# Side-chain swaps in a minibinder against a Paraburkholderia DUF2622 protein

The target was a DUF2622 domain-containing protein from Paraburkholderia, and the sequence used may represent just one of its domains.

Target sequence: MSRFITRVELYGTPSRQDYDNLHAAMEVRGFARTIRGDNGTVYKLPTATYYGEGLLTPEQVRQQAANAAFSVWNSCAVFTCEAMDSSWSGLELA

The starting design was a 78-residue minibinder with three helices.

Starting sequence: SEKEIYAAAKAFFNRLPKVFNATDAKAAANGGKNSKLAKSLYASASTLRKDIVRLLKGKISAKKLDRRFKAVEKKLKQ

Computed backbone of the complex, before any changes:
């Protein structure tokens, strides 16, 4: 199954509640705010950065993320990348 | 076969965005995405996604998952 990293940015002056609404809309679609390391430890991803899996193209994943973001805020950017591997430092434990 | 299960799972993953799009539309028409109806429909759609993973693990048949998709899609057309 393919792995995806998606970043959403809300332009303008979104509130904390707008980001909370974004996170909820993303979560129901399978975009998690956490990522699991090789040893099973779960980390929090940076703000509005999501991990997802699926048998989909990056364009299809991006479109689903864009639909979620637009349902909350009408001025946003969405970037999706298929990850062959991932590496991180400085993330908080979930 | 594993090839047939994979092809079915791929088809269900491609079908799922349409379910979420229809859920968005029904939520907008019926009190918004935070309404009780909308939350229930989003939960149903999220469960379908989890069921595709169960199909790949051999824990549900493609026939049973197709019936579950059809049930949700019917609700979304009402």
């Amino acid at each position: 199954m393919s792995r995806f990293i998606t970043r959403v940015e809300l332009y303008g002056t979104p509130s904390r509640q707008d980001y909370d609404n974004l996170h909820a809309a993303m979560e129901v679609r399978g975009f998690a705010r956490t990522i699991r390391g090789d040893n099973g430890t779960v980390y929090k991803l940076p703000t509005a950065t999501y991990y997802g899996e699926g048998l989909l193209t990056p364009e299809q994943v991006r479109q689903q993320a864009a639909n979620a973001a637009f349902s909350v805020w009408n001025s946003c950017a969405v970037f999706t990348c298929e990850a062959m591997d991932s590496s991180w430092s400085g993330l908080e434990l979930a | 076969s594993e090839k047939e299960i994979y092809a079915a799972a791929k088809a269900f993953f491609n079908r799922l965005p349409k379910v979420f799009n229809a859920t968005d539309a029904k939520a907008a028409a019926n009190g918004g995405k935070n309404s009780k109806l909308a939350k229930s429909l989003y939960a149903s759609a999220s469960t379908l996604r989890k069921d595709i993973v169960r199909l790949l693990k051999g824990k549900i048949s493609a026939k049973k998952l197709d019936r579950r998709f059809k049930a949700v899609e019917k609700k979304l057309k009402q």

The target's site combined helical residues (E27, V28, R29, Q60, Q64 and N67) with loop residues (M1, G30, L55 and L56). Initially, the binder's first helix laid Y6, K10 and F13 against the target's L55 and F20 against its V28 and R29, while the second helix added Y42, S46 and R49 around the target's V28 and G30.

All structures, and all verdicts on whether a swap strengthened, weakened or preserved binding, came from computation rather than measurement. Every swap was made in the binder, and each design was compared with the parent sequence, meaning the best design up to that point.

## K10L, D24Y and R49H

With K10L, D24Y and R49H, the design was far less likely to bind, by the model. In the parent sequence, K10 had rested on the target's L55, D24 had formed a salt bridge with its R29, and R49 had touched its G30 and hydrogen-bonded to its E53 backbone. No reliable binding pose remained, and the loss could not be assigned to one swap.

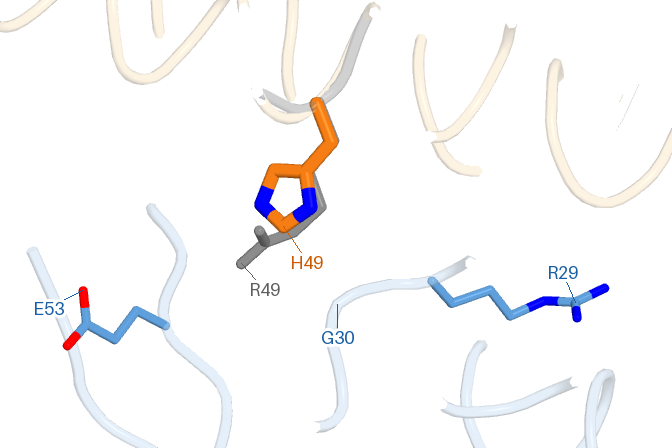
R49H overlaid on the parent's pose, with the old side chain in gray, the new one in orange and the target's R29, G30 and E53 in blue. These views use one predicted model apiece and draw its polar contacts as dashes; a bond that most other predictions lack is treated as absent in the text.

## S40A

S40A left the modelled interface about as good as before. Neither serine nor alanine at this second-helix position touched the target consistently. The binder's R49 gained a hydrogen bond to the backbone of the target's R29, without evident benefit, and the swap was not kept.

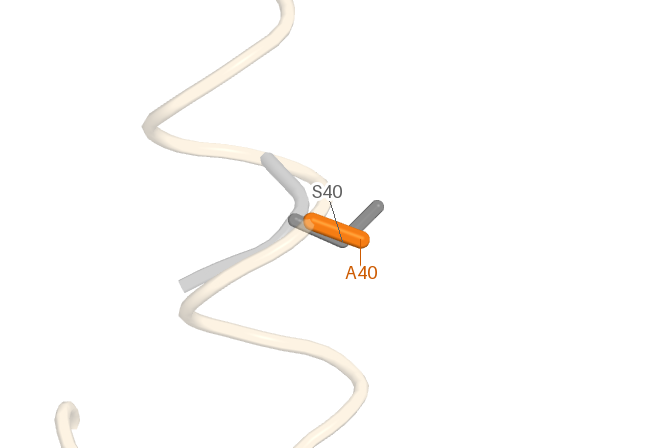
S40A, with no target residue near enough to draw.

## F20T, Y42H and R49Y

Combining F20T, Y42H and R49Y was expected to hurt severely. The binder's F20 and Y42 had both covered the target's V28, and R49 had lain against the neighboring loop. Smaller, more polar replacements around that valine may have weakened the packing, but the design could not be placed with confidence.

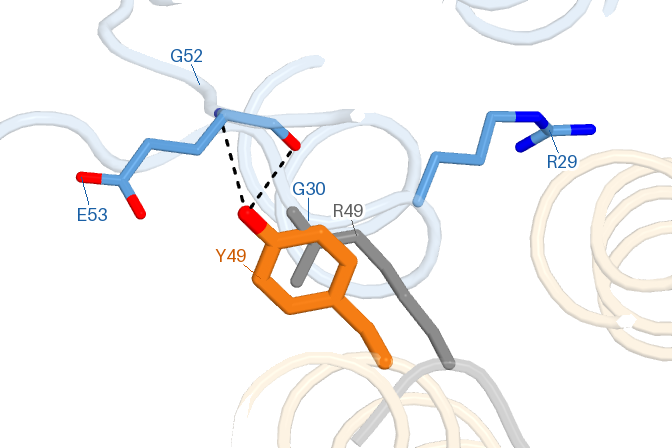
R49Y beside the target's R29, G30, G52 and E53.

## R49K

The R49K design underperformed in silico. Lysine hydrogen-bonded to the backbone of the target's R29, but gave up arginine's contacts with the target's G30 and E53. Since both side chains are positive, shape or reach probably mattered more here than charge.

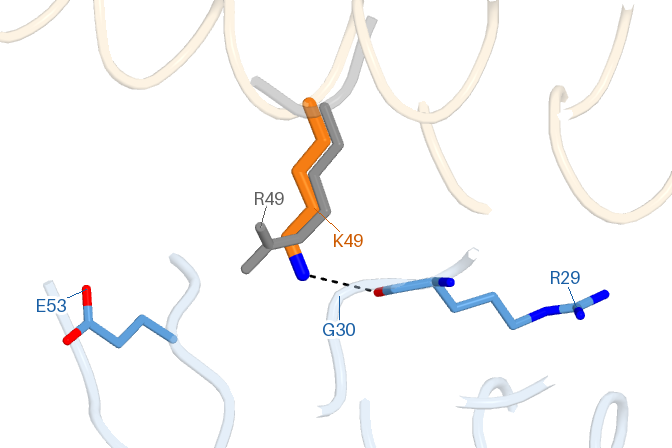
R49K beside the target's R29, G30 and E53.

## F13L, N21L and D24W

The modelled interface deteriorated sharply with F13L, N21L and D24W. F13 had spanned the target's M1, G54, L55 and L56, while N21 had hydrogen-bonded to its N67 and D24 had paired with its R29. The hydrophobic replacements could make neither polar interaction, and no convincing pose emerged.

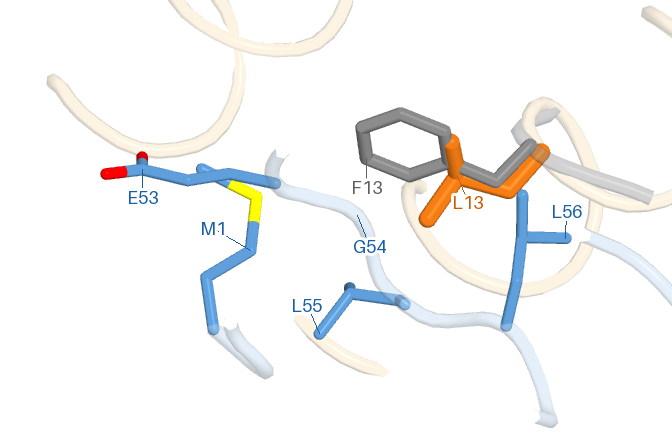
F13L overlaid on the parent's pose, near the target's M1 and E53 to L56.

## Y6F, K10N and F13Y

Y6F, K10N and F13Y together made the design much less likely to bind, by the model. All three original residues had leaned on the target's L55 from successive helical turns. Although the aromatic swaps only removed or added a hydroxyl group, the combination yielded no dependable pose.

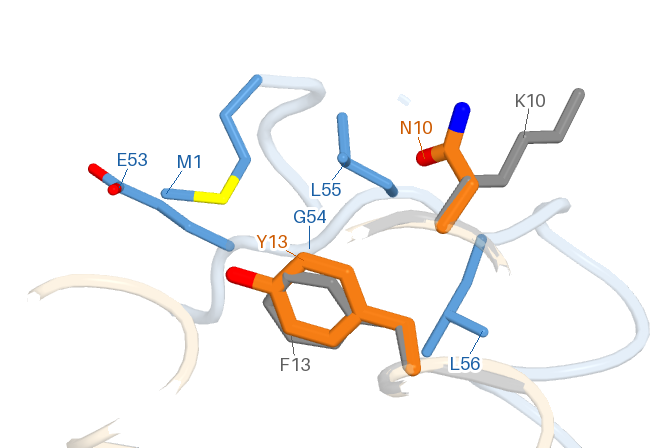
F13Y and K10N overlaid on the parent's pose, near the target's M1 and E53 to L56.

## F20L

F20L performed on a par with the parent sequence in silico. Leucine lay against the target's V28 and R29 as phenylalanine had, suggesting that a hydrophobic side chain could serve without being aromatic. The binder's K33 lost its hydrogen bond to the target's S71 backbone at no apparent cost. The swap was not retained.

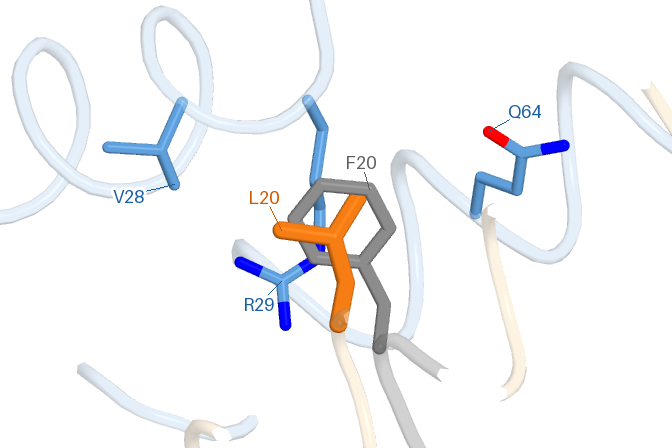
F20L beside the target's V28, R29 and Q64.

## D24L

D24L alone was expected to hurt greatly. Replacing the carboxylate with an uncharged side chain removed the partner of the target's R29, and the complex no longer had a trustworthy pose. This pointed to the salt bridge as an anchor, whose loss may also have contributed when D24Y and D24W were tried.

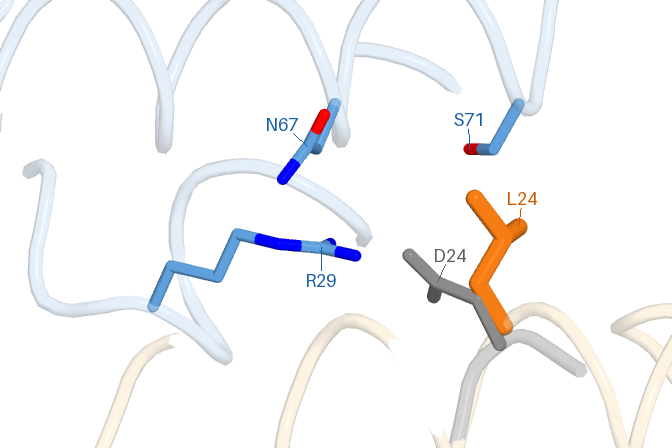
D24L beside the target's R29, N67 and S71.

## K10E, D24T and R49S

The design carrying K10E, D24T and R49S underperformed badly in silico. It reversed a charge beside the target's L55, neutralized the partner of its R29 and shortened the side chain that had reached its E53. The pose became uncertain, as with every other replacement of the binder's D24.

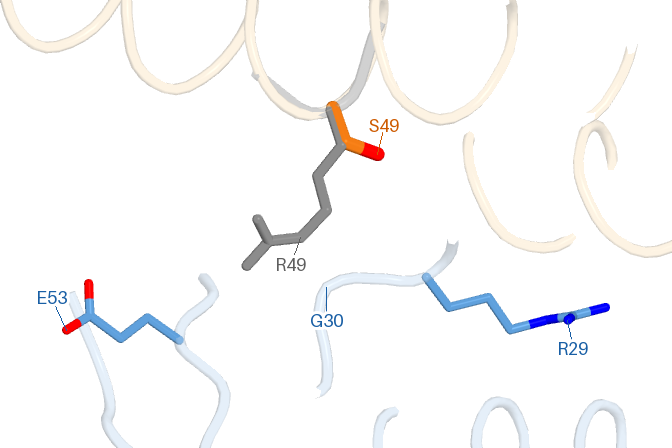
R49S overlaid on the parent's pose, near the target's R29, G30 and E53.

## T23I

With T23I the modelled interface improved, and this design became the parent sequence. Neither residue made steady contact with the target, so the contacts did not explain the gain. Isoleucine favors helices somewhat more than threonine does and might have steadied the turn bearing the binder's D24.

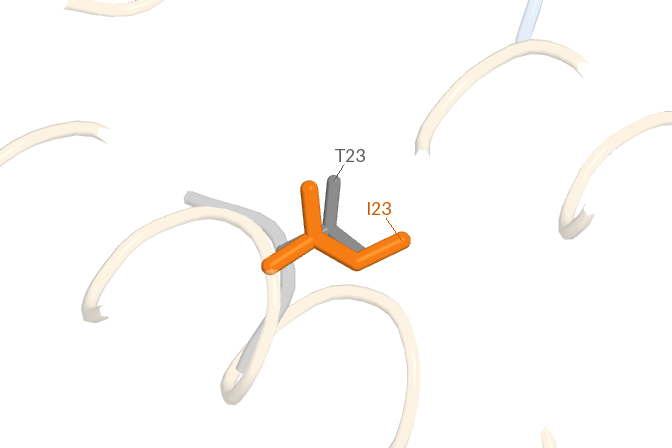
T23I, with no target residue close enough to show.

## F20D

F20D left the design far less likely to bind, by the model. Aspartate still touched the target's R29 but lost its V28, as did the binder's S46, and the binder's N21 switched its hydrogen bond from the target's N67 to R29. Hydrophobic cover for the valine was apparently worth more than a second acid near the arginine.

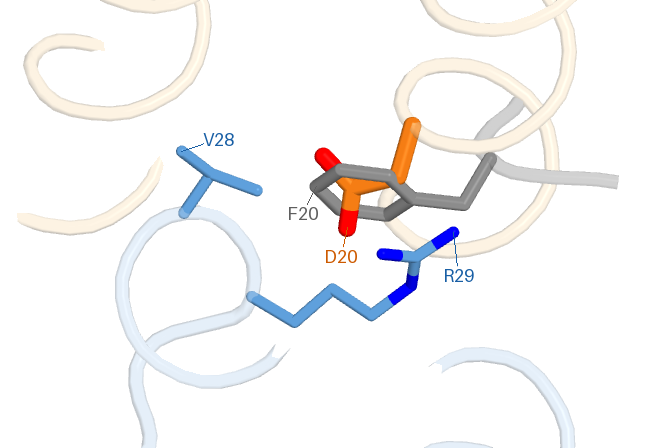
F20D beside the target's V28 and R29.

## F13L

Made on its own, F13L caused the modelled interface to deteriorate severely. The ring's contacts with the target's M1, G54, L55 and L56 gave way to an unreliable pose. Hydrophobic character was evidently not sufficient here, and branched leucine may have fitted this loop surface poorly.

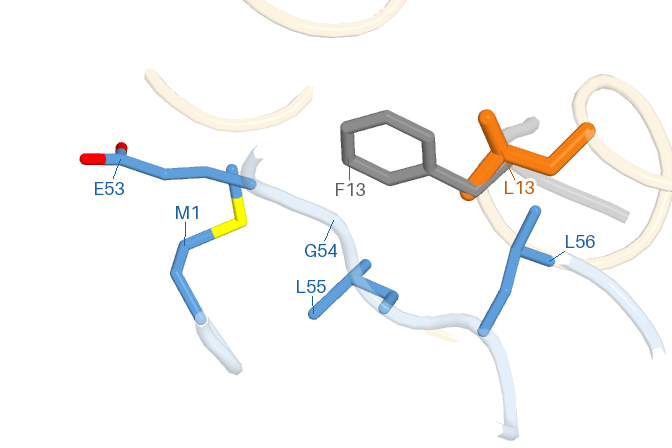
F13L beside the target's M1 and E53 to L56.

## Y6R, K10Y and F13M

Y6R, K10Y and F13M were jointly expected to hurt a great deal. They replaced the three first-helix residues that had met the target's L55, moving both the positive charge and the aromatic bulk. Without a credible pose, their separate effects remained unknown.

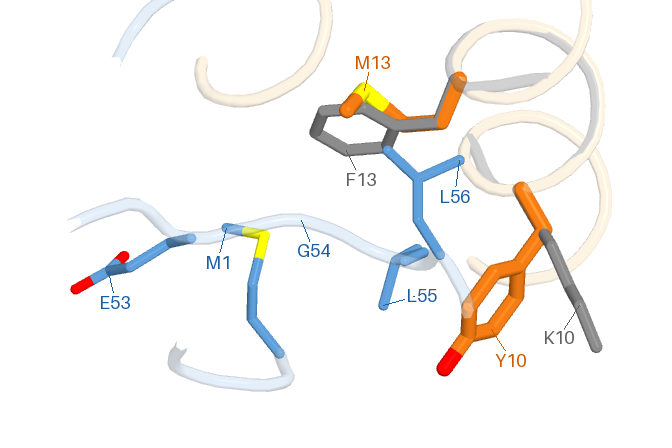
F13M and K10Y overlaid on the parent's pose, near the target's M1 and E53 to L56.

## K3E, F13S and A27V

The design with K3E, F13S and A27V outperformed the parent sequence in silico and replaced it. Binder positions 3 and 27 had no steady target contact before or after. Serine only grazed the target's L55 and L56, and the binder's K10 left L55, while its R49 gained contact with the target's R29 and a hydrogen bond to the V28 backbone.

Phenylalanine was therefore dispensable in this background. A small residue may have let the binder settle differently where leucine could not, although none of the three swaps was tested alone.

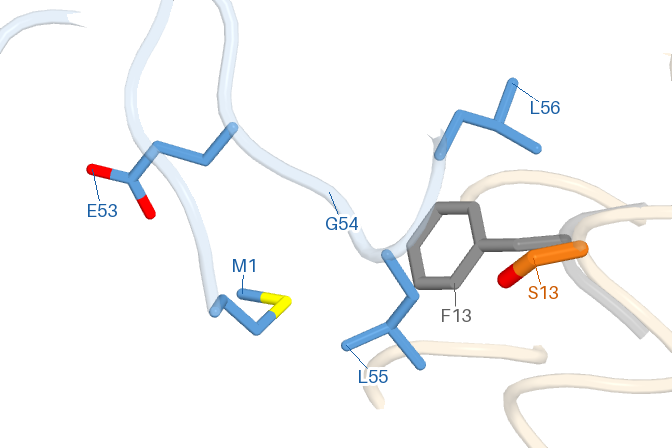
F13S beside the target's M1 and E53 to L56.

## A62V

A62V was expected neither to help nor to hurt. Alanine and valine at this third-helix position both stayed clear of the target, and the parent sequence was unchanged.

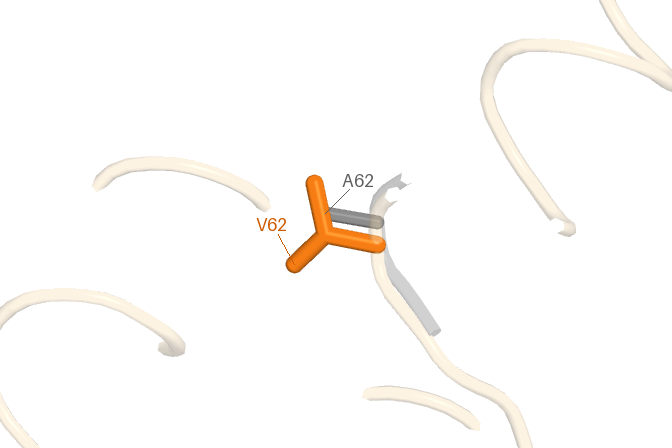
A62V, with no target residue within drawing range.

## N14L

With N14L the design was about as likely to bind as before, by the model. Asparagine's hydrogen bond to the target's Q60 was exchanged for leucine packing on the target's L56, which the binder's S13 now also pressed against. The polar loss and nonpolar gains seemed to balance, and the swap was not kept.

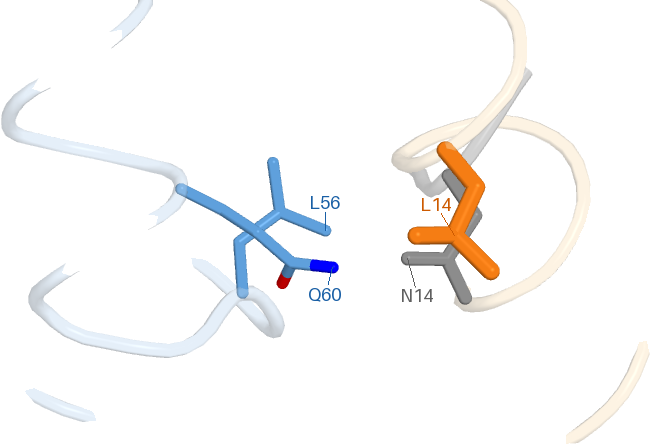
N14L beside the target's L56 and Q60.

## F20W

The F20W design underperformed by a wide margin in silico. Tryptophan touched the target's R29 and Q64 but no longer its V28, and the binder's R49 lost its contacts with the target's V28 and R29. The indole was probably too large to sit on the valine, which aspartate had also left.

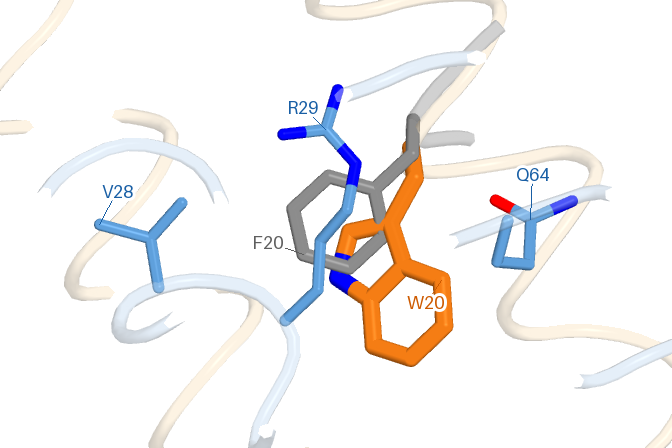
F20W beside the target's V28, R29 and Q64.

## A38G, R68K and K77A

The modelled interface held steady with A38G, R68K and K77A. These positions, one in the second helix and two in the third, made no lasting target contact in either form. The swaps were not carried forward from this design.

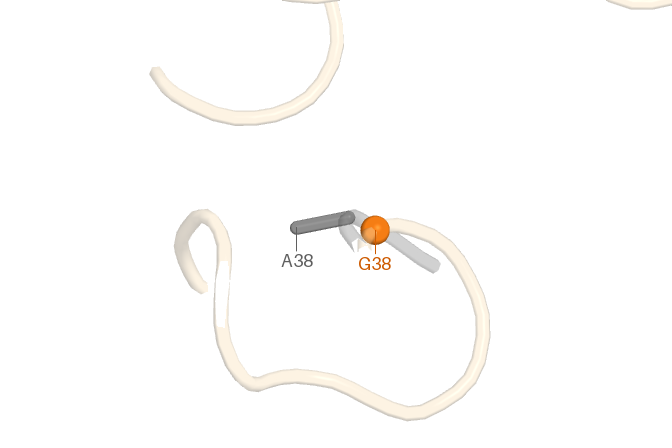
A38G, with no target residue near enough to appear.

## P17V, R49I and R68K

P17V, R49I and R68K together were expected to help, and all were kept. Proline had touched the target's Q64, whereas valine lay against its L56 and, having a backbone NH, may have regularized the first helix. Isoleucine kept contact with the target's R29 but gave up arginine's contact with G30 and hydrogen bond to the V28 backbone. The binder's S46 now bonded to that backbone, and its N21 gained a hydrogen bond to the target's Q64.

The binder's K68 stayed off the interface, and R68K had been part of a neutral combination, so the other two swaps seemed likelier contributors, though neither was isolated.

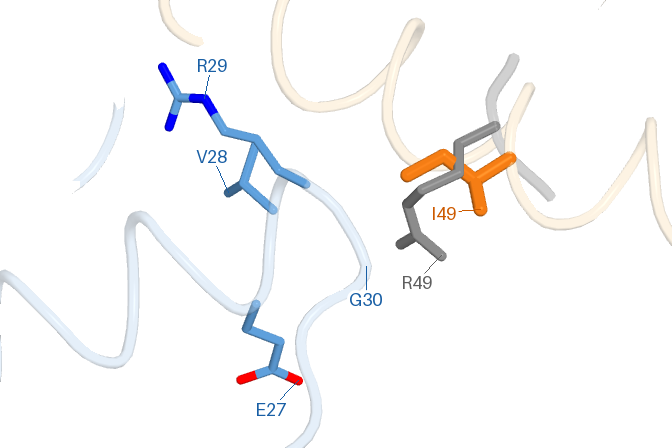
R49I beside the target's E27, V28, R29 and G30.

## The resulting design

The best design overall carried K3E, F13S, P17V, T23I, A27V, R49I and R68K. It was far more likely to bind than the starting design, by the model, and its interface was predicted with confidence.

Final sequence: SEEEIYAAAKAFSNRLVKVFNAIDAKVAANGGKNSKLAKSLYASASTLIKDIVRLLKGKISAKKLDRKFKAVEKKLKQ

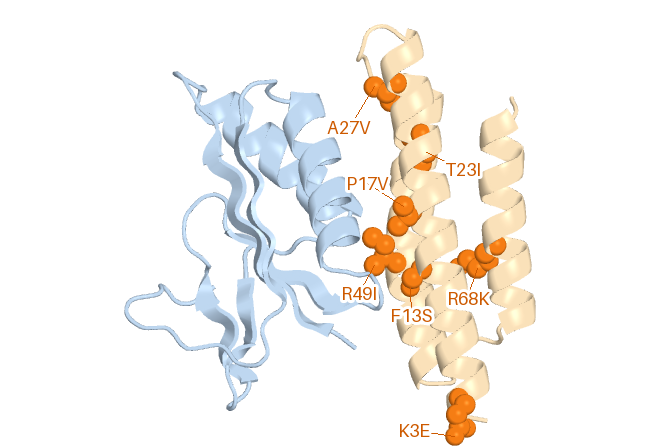
The whole final complex, with the target in pale blue, the binder in pale orange and side chains that differ from the start as orange spheres.

## What the predictions favored for this target

The predictions favored a binder built around the target's V28 and R29. Binder position 24 called for an acidic partner for the arginine, and position 20 for phenylalanine or leucine to cover the valine. The binder's Y42 and S46 completed that cover. At position 49, arginine or, alongside other swaps, isoleucine was compatible with the site, whereas lysine was disfavored.

A second patch placed the binder's Y6 on the target's L55, its S13 and V17 on the target's L56, and its own L56 on the target's M1. The binder's N21 supplied hydrogen bonds to the target's Q64 and N67, while position 14 accepted either asparagine for the target's Q60 or leucine for its L56.

The predictions argued against removing the charge at binder position 24, placing aspartate or tryptophan at 20, using leucine at 13, or replacing 6, 10 and 13 all at once. They also favored looking beyond direct contacts, since T23I improved the modelled interface without steadily touching the target.